# Reshaping an antibody against a DUF4440 protein

The surface that the antibody covered was a patchwork: aromatic and aliphatic side chains on the target's strands and helices, a neighboring loop with accessible backbone, and a scattering of charges. It belonged to a DUF4440 domain-containing protein from Bacilli.

The target's sequence was: MKPENRESGQFIEVLHPDFKEFGMSGKVYDRSDFECIELHVAEYEISDFQVEHLAEDCRLCTYTLIDHTRHIKTNRTSIWKMHEGDWKLLFHQGTVKQDPY

The starting antibody Fv was: VH: QVQLVESGGGVVRPGRSLRLSCAASGFTLRYHEMNWVRQAPGKGLEWVAYINNDGSNKYYRDSVKGRFTISRDDSKNTLYLQMNSLRTEDTAVYYCARESLVELLPGLFYGVMDVWGLGTTVTVSS VL: DIVMTQSPLSLSVTPGEPASISCRSSQSLKDEFGFGLLDWYLQKPGHSPQLLIYLVSNRYSGVPDRFSGSGSGTEYTLKISRVEAEDVGVYYCMQGLQLPPTFGQGTKLEIK

Computed backbone of the complex, before any changes:
């Protein structure tokens, strides 16, 4: 089922032709790398979701993703850009979050 | 070790109320959206109600809207279904089901009902 | 509401033989990103439902690889390459695209 809160700050789009992702390991991915991605069910929690209006055709989304199964927190950054009348994901990056304790 | 256990079912006359409980163990309920799904005797599965993580959003199937209330008490790791004005067509086994997430694309998520409770039976008859 | 129609409603299979269950939706289950939002559940006799396949073709943890799902748009299929005795039960497809989520009527699988 589509989670209502998880879609509120994300535009309903396909990946932009120039899509790029910097993974947590530092590896760089493009659109072709998502053709064979293995999906996994996990206890994910999304928090601190924000959208910044950078331009009429460009949005910056930031949020924290907590994986309660693997005990990993990441800060996530996404850039969405209007392309051919639809919002598309242009860029994504996740950074492992270290709690100060 | 991950488990959901429903309770509070029983036999009641039409127009009465029941409160179902769903106790979670082996995981933290707060992290999950939750559903109630029912199954009438000899029939298929029918979704009843949904509640999000903090309880700010709730949805109901049309036939129970205004009569049933889903709620959660995360301090007790427990989900509830308050059923008022019960009708014979509400007779069913009631399951609670937790949702866990799949990340389809970076930042795009889908919920699946990955853990189901044992079920509690509600019989509404005169 | 999206109507989900399963066929056959009952299936009797010799152990070791394949089985195929169809699920048709009253409208496309593709979301805006091209994902089919269709899941499969198995309810074994006397048990609660268990997740089997999610998003058309992805096996849930612990599900044997003899189970596979396919389909697109309004037509979806669950296949079991070699039926075993433990596969007995009722199979349900479910759409997760729109509220309310809706199930097919179920397909009862039995062993001959």
């Amino acid at each position: 089922m589509k989670p209502e809160n998880r879609e509120s700050g994300q535009f309903i789009e396909v990946l932009h032709p120039d899509f790029k992702e910097f993974g947590m390991s530092g590896k760089v991915y493009d659109r072709s790398d998502f053709e064979c991605i293995e999906l996994h069910v996990a206890e994910y929690e999304i928090s601190d979701f924000q959208v910044e209006h950078l331009a009429e055709d460009c949005r910056l989304c930031t949020y924290t993703l907590i994986d309660h199964t693997r005990h990993i927190k990441t800060n996530r950054t996404s850039i969405w850009k209007m392309h051919e009348g639809d919002w598309k994901l242009l860029f994504h990056q996740g950074t492992v979050k270290q709690d100060p304790y | 070790q991950v488990q959901l256990v429903e309770s509070g079912g029983g036999v009641v006359r039409p127009g009465r109320s029941l409160r179902l409980s769903c106790a979670a163990s082996g995981f933290t309920l707060r992290y999950h959206e939750m559903n109630w799904v029912r199954q009438a005797p000899g029939k298929g599965l029918e979704w009843v109600a949904y509640i999000n993580n903090d309880g700010s959003n709730k949805y109901y199937r049309d036939s129970v809207k205004g009569r049933f209330t889903i709620s959660r008490d995360d301090s007790k790791n427990t989900l509830y279904l308050q059923m008022n004005s019960l009708r014979t067509e509400d007779t069913a086994v009631y399951y609670c089901a937790r949702e866990s997430l799949v990340e389809l694309l970076p930042g795009l998520f889908y919920g699946v009902m990955d853990v189901w409770g044992l079920g509690t039976t509600v019989t509404v008859s005169s | 509401d999206i109507v989900m129609t399963q066929s056959p409603l009952s299936l009797s299979v010799t152990p070791g033989e394949p089985a195929s269950i169809s699920c048709r939706s009253s409208q496309s289950l593709k979301d805006e990103f091209g994902f089919g939002l269709l899941d499969w559940y198995l309810q074994k006799p006397g048990h609660s439902p268990q997740l089997l396949i999610y998003l058309v073709s992805n096996r849930y943890s612990g599900v044997p690889d003899r189970f596979s799902g396919s389909g697109s748009g309004t037509e979806y299929t669950l296949k079991i390459s070699r039926v075993e005795a433990e596969d007995v039960g009722v199979y349900y497809c479910m759409q997760g695209l729109q509220l309310p989520p809706t199930f097919g009527q179920g397909t009862k699988l039995e062993i001959k």

Nothing was measured in the lab; every structure and every outcome was predicted by a computational model. Residues marked H: or L: belong to the antibody's heavy or light chain, and those without a prefix belong to the target. Numbering runs sequentially along each chain.

At the start, the long CDR-H3 loop supplied much of the interface. H:P106 rested against F34, L89 and H92, H:F109 lay on Y44, I46 and L65, and H:E103 formed a salt bridge with R76. CDR-H1 met E43 and E45, while the light chain covered L39 and V41.

## 1. H:H32R, H:N52I and H:G107Y

The combination of H:H32R, H:N52I and H:G107Y ranked far worse than the start, which remained the working design. In CDR-H1, H:H32 had hydrogen-bonded to E43, and in CDR-H2, H:N52 had grazed E4. In CDR-H3, H:G107 had bonded to Y63 through its backbone. A tyrosine may not have fitted where glycine approached so closely, but the variant yielded no reliable structure, and no single mutation could be blamed.

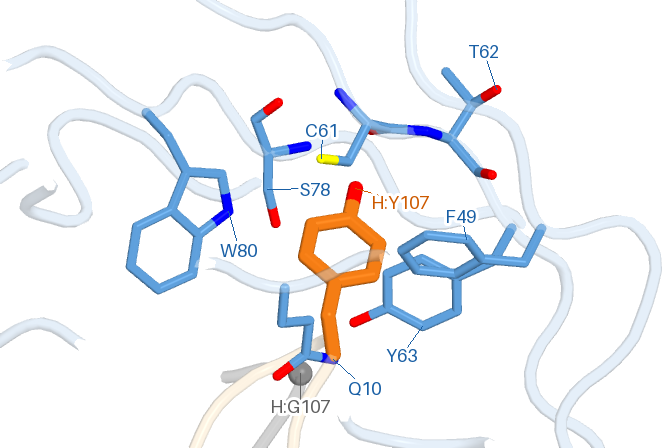
H:G107Y is overlaid on the earlier pose near Y63, S78 and W80, with the old residue gray, the new one orange and the target blue. Each close-up shows one of several predicted models, with close polar atoms joined by dashes; the description keeps to bonds found in a majority of the models.

## 2. H:R30S, H:E99I and L:V56I

With H:R30S, H:E99I and L:V56I, the antibody outperformed the start in silico, and all three entered the working design. In CDR-H1, serine gave up the salt bridge to E45 and merely brushed it. In CDR-H3, isoleucine lost the glutamate's contact with M1. The CDR-L2 position had no lasting contact before or after.

Elsewhere, further contacts with M1 and H40 fell away, while H:P106 gained E21, H:L108 gained W80 and L:F35 gained V14. This redistribution may have been the benefit, though no mutation could be credited alone.

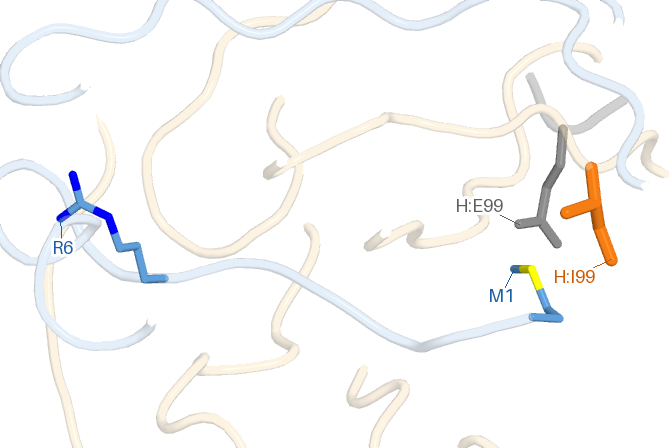
H:E99I is shown with target residues M1 and R6.

## 3. H:L101Q

H:L101Q, in CDR-H3, came out about level with the working design and was not kept. The pose shifted, yet glutamine preserved the leucine's backbone hydrogen bond to A42 and its packing against Y44 and I46. A bond between backbones needs no particular side chain, and glutamine's methylene groups probably stood in for leucine's.

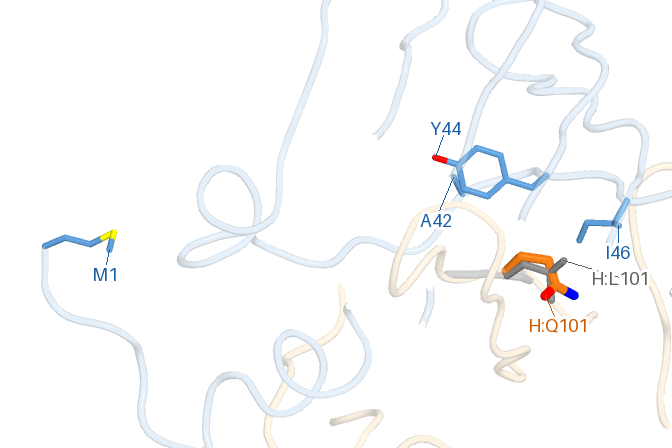
H:L101Q appears beside A42, Y44 and I46.

## 4. H:L108K, L:G36W and L:Y60D

Together, H:L108K, L:G36W and L:Y60D made little difference to the prediction, so the working design stood. In CDR-H3, leucine had leaned on E4 and W80, whereas lysine only skimmed W80. The CDR-L1 tryptophan exchanged a faint contact with R6 for one with Q10, and the CDR-L2 aspartate kept little of the tyrosine's contact with V41. As the pose moved, H:V102 reached H40 and H:R98 lost its salt bridge to E43. The contacts did not explain why these losses cost so little.

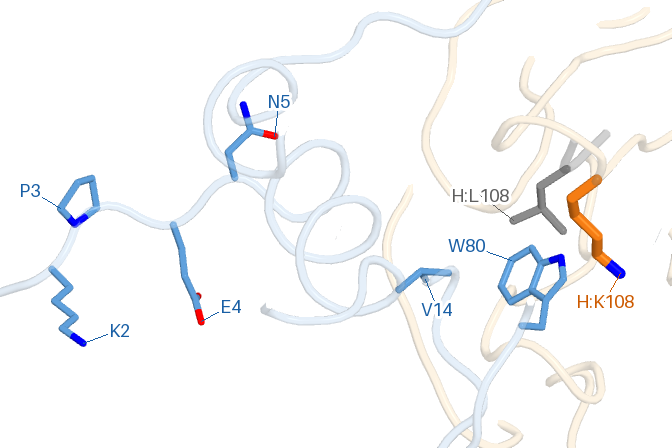
H:L108K is drawn with E4, V14 and W80.

## 5. H:V102I

The CDR-H3 mutation H:V102I was expected neither to help nor to hurt, and valine stayed. Isoleucine, longer by one carbon, retained L39 and V41 and added H40. However, H:L108 parted from W80, L:F35 from V14, and L:Y54 stopped packing against L39, which may have cancelled the local gain.

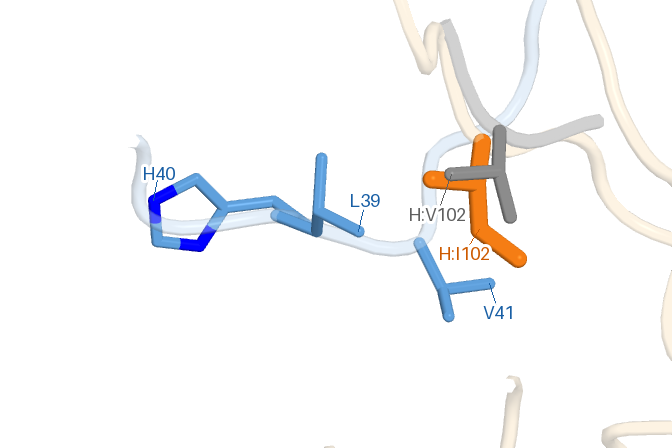
H:V102I lies alongside L39, H40 and V41.

## 6. H:S30D

In CDR-H1, H:S30D ranked about the same as the working design and was set aside. Where serine had brushed E45, aspartate put one negative charge near another. Any repulsion may have been screened by solvent, or offset by new packing of H:R98 on E43, H:V102 on H40 and H:Y110 on M1.

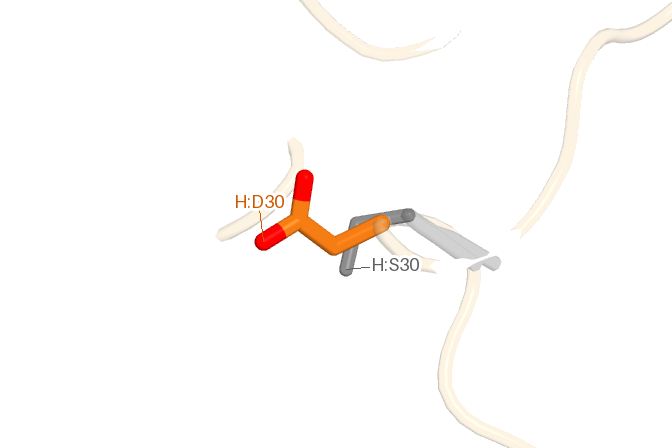
H:S30D is shown with no target residue near enough to draw.

## 7. H:Y31R, H:S100N and H:L108D

The variant carrying H:Y31R, H:S100N and H:L108D came out far behind in the prediction and was dropped. H:Y31 in CDR-H1 had rested on H68. In CDR-H3, H:S100 had lightly touched V41 and A42, and H:L108 had lain against E4 and W80. An aspartate beside an acid and an aromatic ring was a plausible liability, but with no dependable pose and three simultaneous mutations, the cause stayed open.

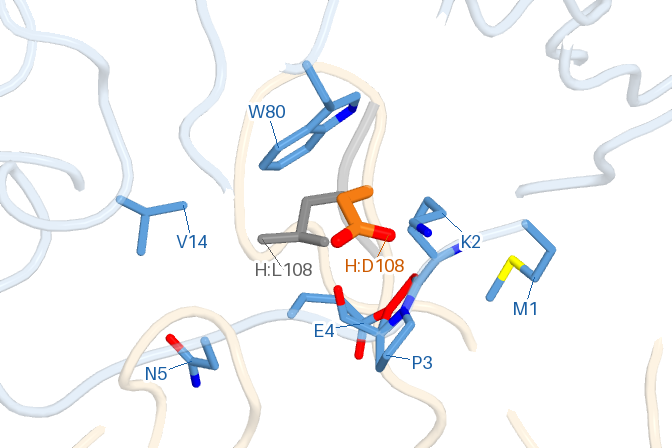
H:L108D is superimposed on the earlier pose near E4, V14 and W80.

## 8. L:E32V

L:E32V, in CDR-L1, left the ranking essentially unchanged and was not adopted. The glutamate had paired with K2 in the starting complex, but it had no persistent partner in the working design, and valine found none either. The pose moved and H:V102 picked up H40. The charge appeared to be dispensable.

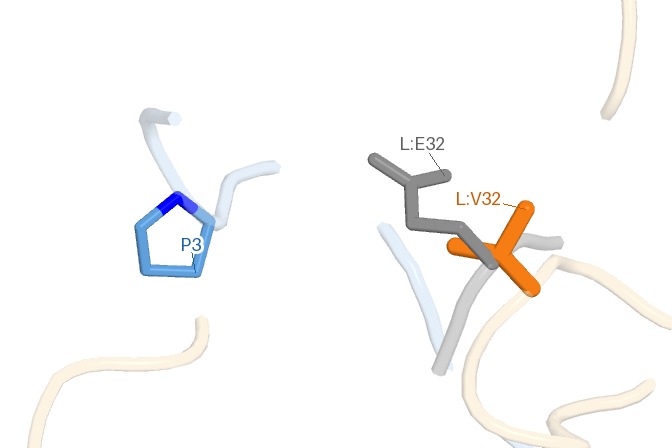
L:E32V is pictured with target residue P3.

## 9. H:E103L

With H:E103L in CDR-H3, the antibody performed about equally in silico, and glutamate was retained. In a shifted pose, the salt bridge to R76 gave way to leucine packing against Y44. A hydrophobic contact seemed to compensate for the lost ion pair.

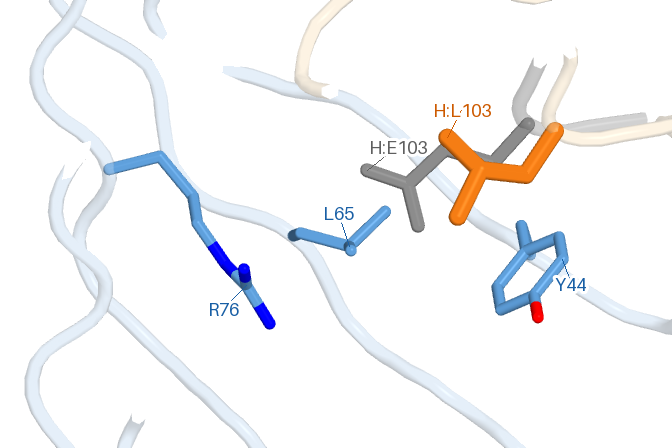
H:E103L sits among Y44, L65 and R76.

## 10. H:L101H

H:L101H roughly tied with the working design in the prediction and was not carried forward. Histidine kept the backbone bond to A42 and the packing against Y44, and added a hydrogen bond to the Y44 backbone. It no longer reached I46, however, and L:Y54 lost its packing on L39. Polar groups must shed water to pair up, so the new bond may have brought little net gain.

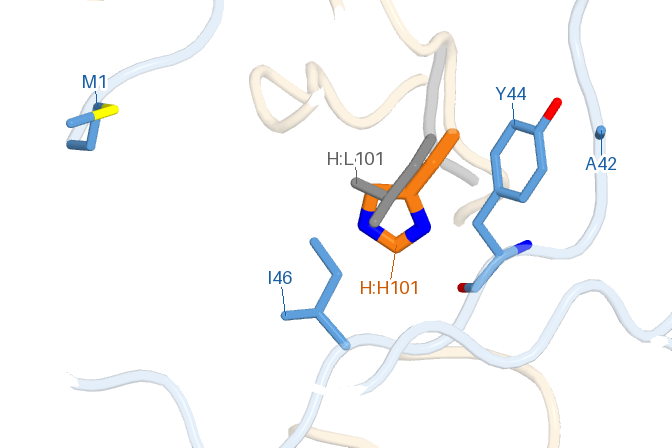
H:L101H is seen next to A42, Y44 and I46.

## 11. H:L108Y

The mutation H:L108Y was predicted to be roughly neutral, and leucine stayed. Tyrosine held neither of the leucine's partners, E4 and W80. The pose shifted, separating H:L105 from L15, H:P106 from E21 and L:F35 from V14. Like the earlier lysine, this suggested that close packing at this CDR-H3 position was optional.

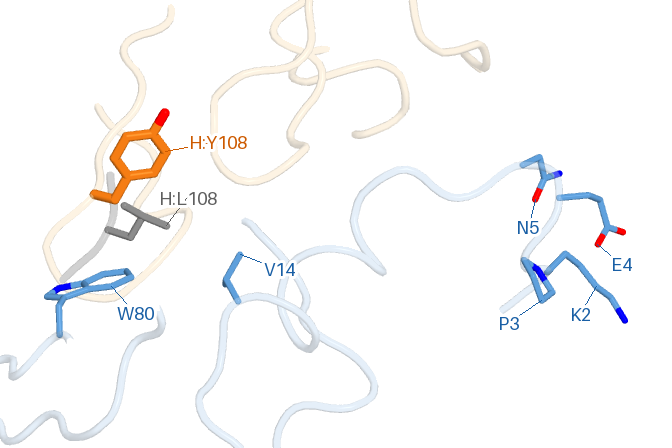
H:L108Y is displayed with E4, V14 and W80.

## 12. H:L101F

H:L101F ranked better and joined the working design. Phenylalanine preserved the backbone bond to A42 and the contact with Y44, but in the shifted pose it lost I46, and H:L108 left W80. The contacts alone did not account for the gain. A large nonpolar ring may have suited Y44 better than leucine, glutamine or the smaller, polar ring of histidine.

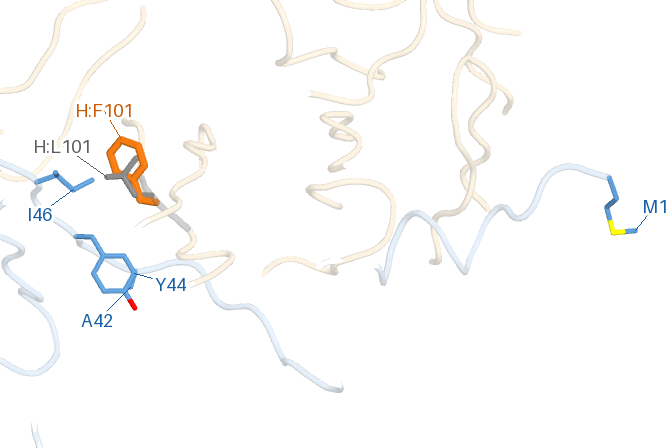
H:L101F appears with A42, Y44 and I46.

## 13. H:S30R, H:N53K and H:P106Y

Combining H:S30R, H:N53K and H:P106Y was predicted to destabilize the complex greatly, and none was kept. The restored CDR-H1 arginine did not recover its salt bridge to E45. In CDR-H2, lysine replaced a glancing contact with E45 by a hydrogen bond to the Y44 backbone. In CDR-H3, tyrosine kept the proline's partners, E21, F34, L89 and H92, and hydrogen-bonded to E21.

The pose moved and other contacts formed, but H:F109 lost Y63 and L:F33 lost V14 and W80. Those losses, or the removal of proline's restraint on the loop, may have outweighed the new bonds, though the mutations were not tested separately.

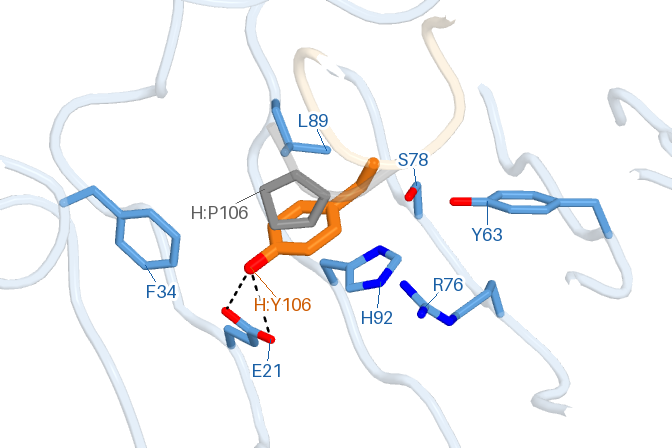
H:P106Y is shown amid E21, F34, L89 and H92.

## 14. H:L104F

The CDR-H3 mutation H:L104F came out ahead in the prediction and became part of the working design. Leucine had packed against L39, whereas phenylalanine spanned both L39 and F11. H:L108 regained W80 and L:N58 met L39, although H:V102 lost V41, H:P106 lost L89 and H:G107 lost its bond to Y63. The larger ring probably helped by bridging hydrophobic residues on a target loop and helix.

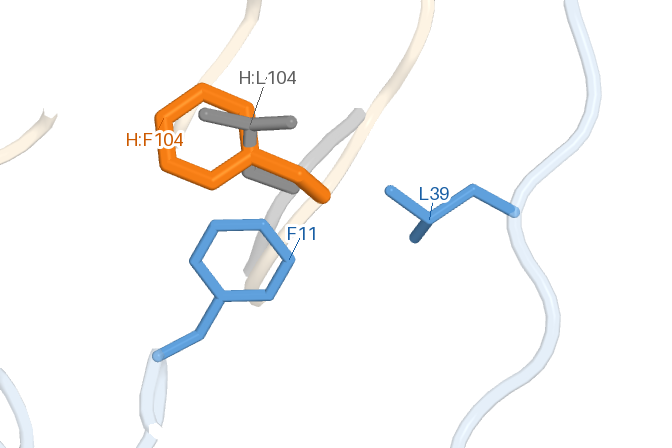
H:L104F is drawn beside F11 and L39.

## 15. H:F101L, H:F109L and L:N58Y

A variant with H:F101L, H:F109L and L:N58Y underperformed by a wide margin in silico and was discarded. H:L101 touched Y44, E45 and I46 but lacked the backbone bond to A42, which leucine had made in earlier designs. H:L109 kept Y44, I46 and L65 but lost Y63, and the CDR-L2 tyrosine met F11 in place of L39. H:V102 also let go of L39 and H40, and H:V112 of V41. Undoing a favorable mutation probably contributed, as may the combined retreat from this target loop.

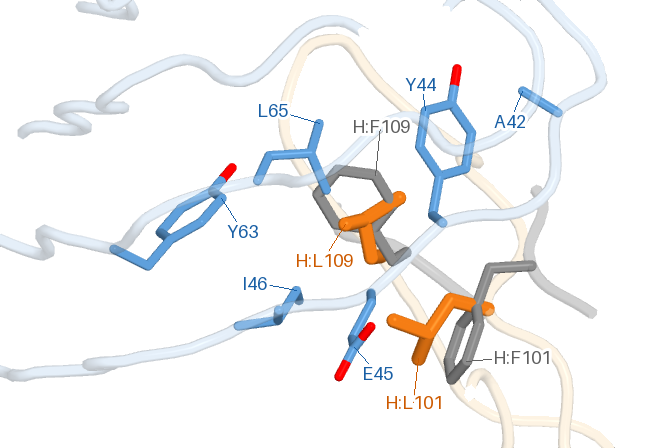
H:F109L and H:F101L are pictured with A42, Y44, I46, Y63 and L65.

## 16. H:D114G

H:D114G, at the base of CDR-H3, was expected to hurt severely, so aspartate remained. It had rested against V41, and glycine made no stable contact. In the altered pose, H:F101 lost its bond to A42, H:V102 lost H40 and H:F104 lost L39, while the light chain found W87 and F11. Such widespread effects from one mutation suggested that aspartate helped position CDR-H3, and that flexible glycine could not.

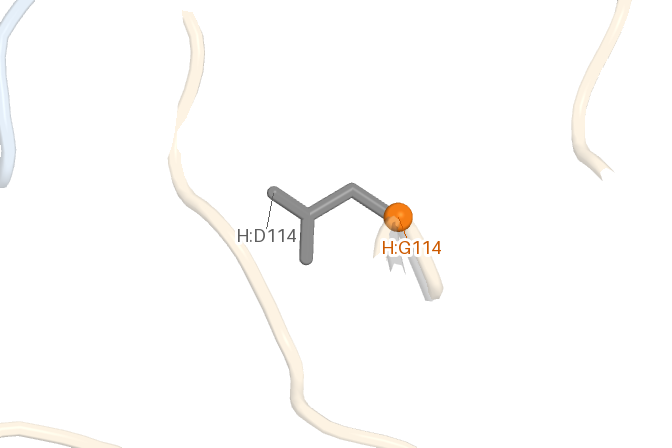
H:D114G is shown with the old binder laid onto the new pose and no target residue close enough to draw.

## 17. L:F35L

In CDR-L1, L:F35L ranked on a par with the working design and was not taken up. Phenylalanine had covered F11 and V14, while the smaller leucine reached only F11. A nonpolar side chain against F11 appeared to be enough.

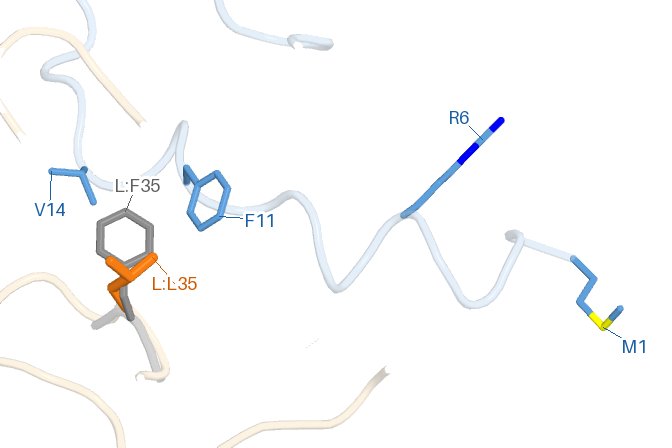
L:F35L is seen near F11 and V14.

## 18. H:G107A

H:G107A, in CDR-H3, ranked worse, and glycine stayed. Glycine had skirted Y63, R76, S78 and H92. Alanine kept these light contacts except for R76, and the pose shifted. So small a change in contacts explained little, but the methyl group may have crowded the target or disfavored a backbone turn open to glycine. Either reading fitted the earlier variant containing H:G107Y too.

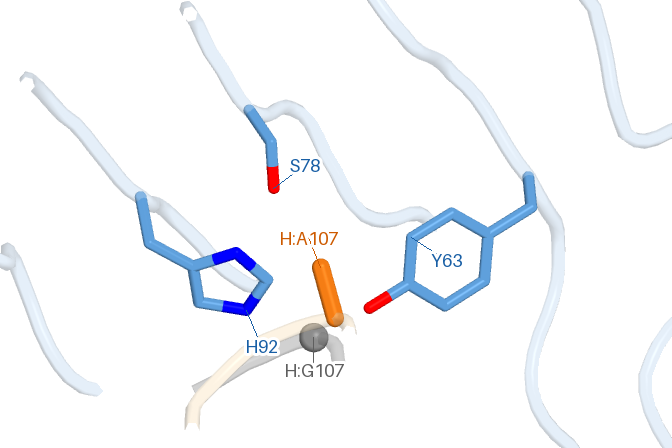
H:G107A lies by Y63, S78 and H92.

## The resulting design and what the target favored

The best design was variant 14, carrying H:R30S, H:E99I, H:L101F, H:L104F and L:V56I. It ranked far better than the start, and its interface was predicted with moderate confidence.

Its sequence was: VH: QVQLVESGGGVVRPGRSLRLSCAASGFTLSYHEMNWVRQAPGKGLEWVAYINNDGSNKYYRDSVKGRFTISRDDSKNTLYLQMNSLRTEDTAVYYCARISFVEFLPGLFYGVMDVWGLGTTVTVSS VL: DIVMTQSPLSLSVTPGEPASISCRSSQSLKDEFGFGLLDWYLQKPGHSPQLLIYLISNRYSGVPDRFSGSGSGTEYTLKISRVEAEDVGVYYCMQGLQLPPTFGQGTKLEIK

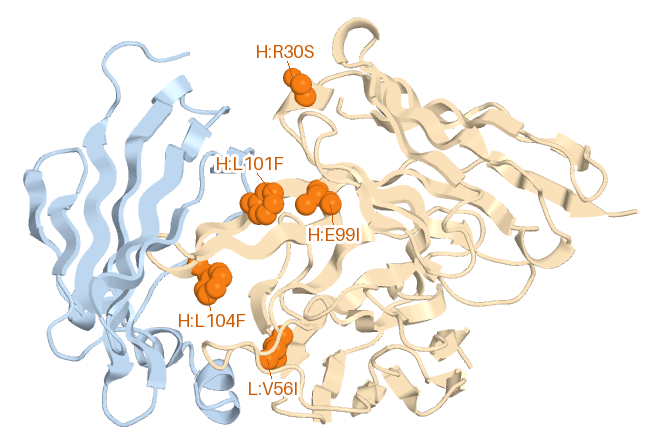
The whole final complex is shown with the target pale blue, the binder pale orange and the side chains that differ from the start as orange spheres.

The predictions favored a largely hydrophobic CDR-H3, most clearly the aromatic rings of H:F101 against Y44 and H:F104 across F11 and L39. Around them, H:L105 covered F11, V14, L15 and F34, H:P106 met F19, E21, F34 and H92, and H:F109 lay on Y44, I46, Y63 and L65. Light-chain aromatics extended the cover, with L:F33 and L:F35 around V14, and L:Y54 and L:Y60 on V41. Polar anchors included the backbone bonds to A42 and L39 and the bond from H:H32 to E43, whereas salt bridges seemed replaceable and extra hydrogen bonds brought no evident gain.

The predictions also favored preserving the residues likely to shape CDR-H3, particularly the small H:G107 and H:D114 at its base. Replacing H:P106 or shrinking H:F109 looked risky, though only combined mutations pointed that way. The changes to avoid were added bulk at H:G107, a glycine in place of H:D114, and any that pulled CDR-H3 broadly away from the target loop running from L39 to A42.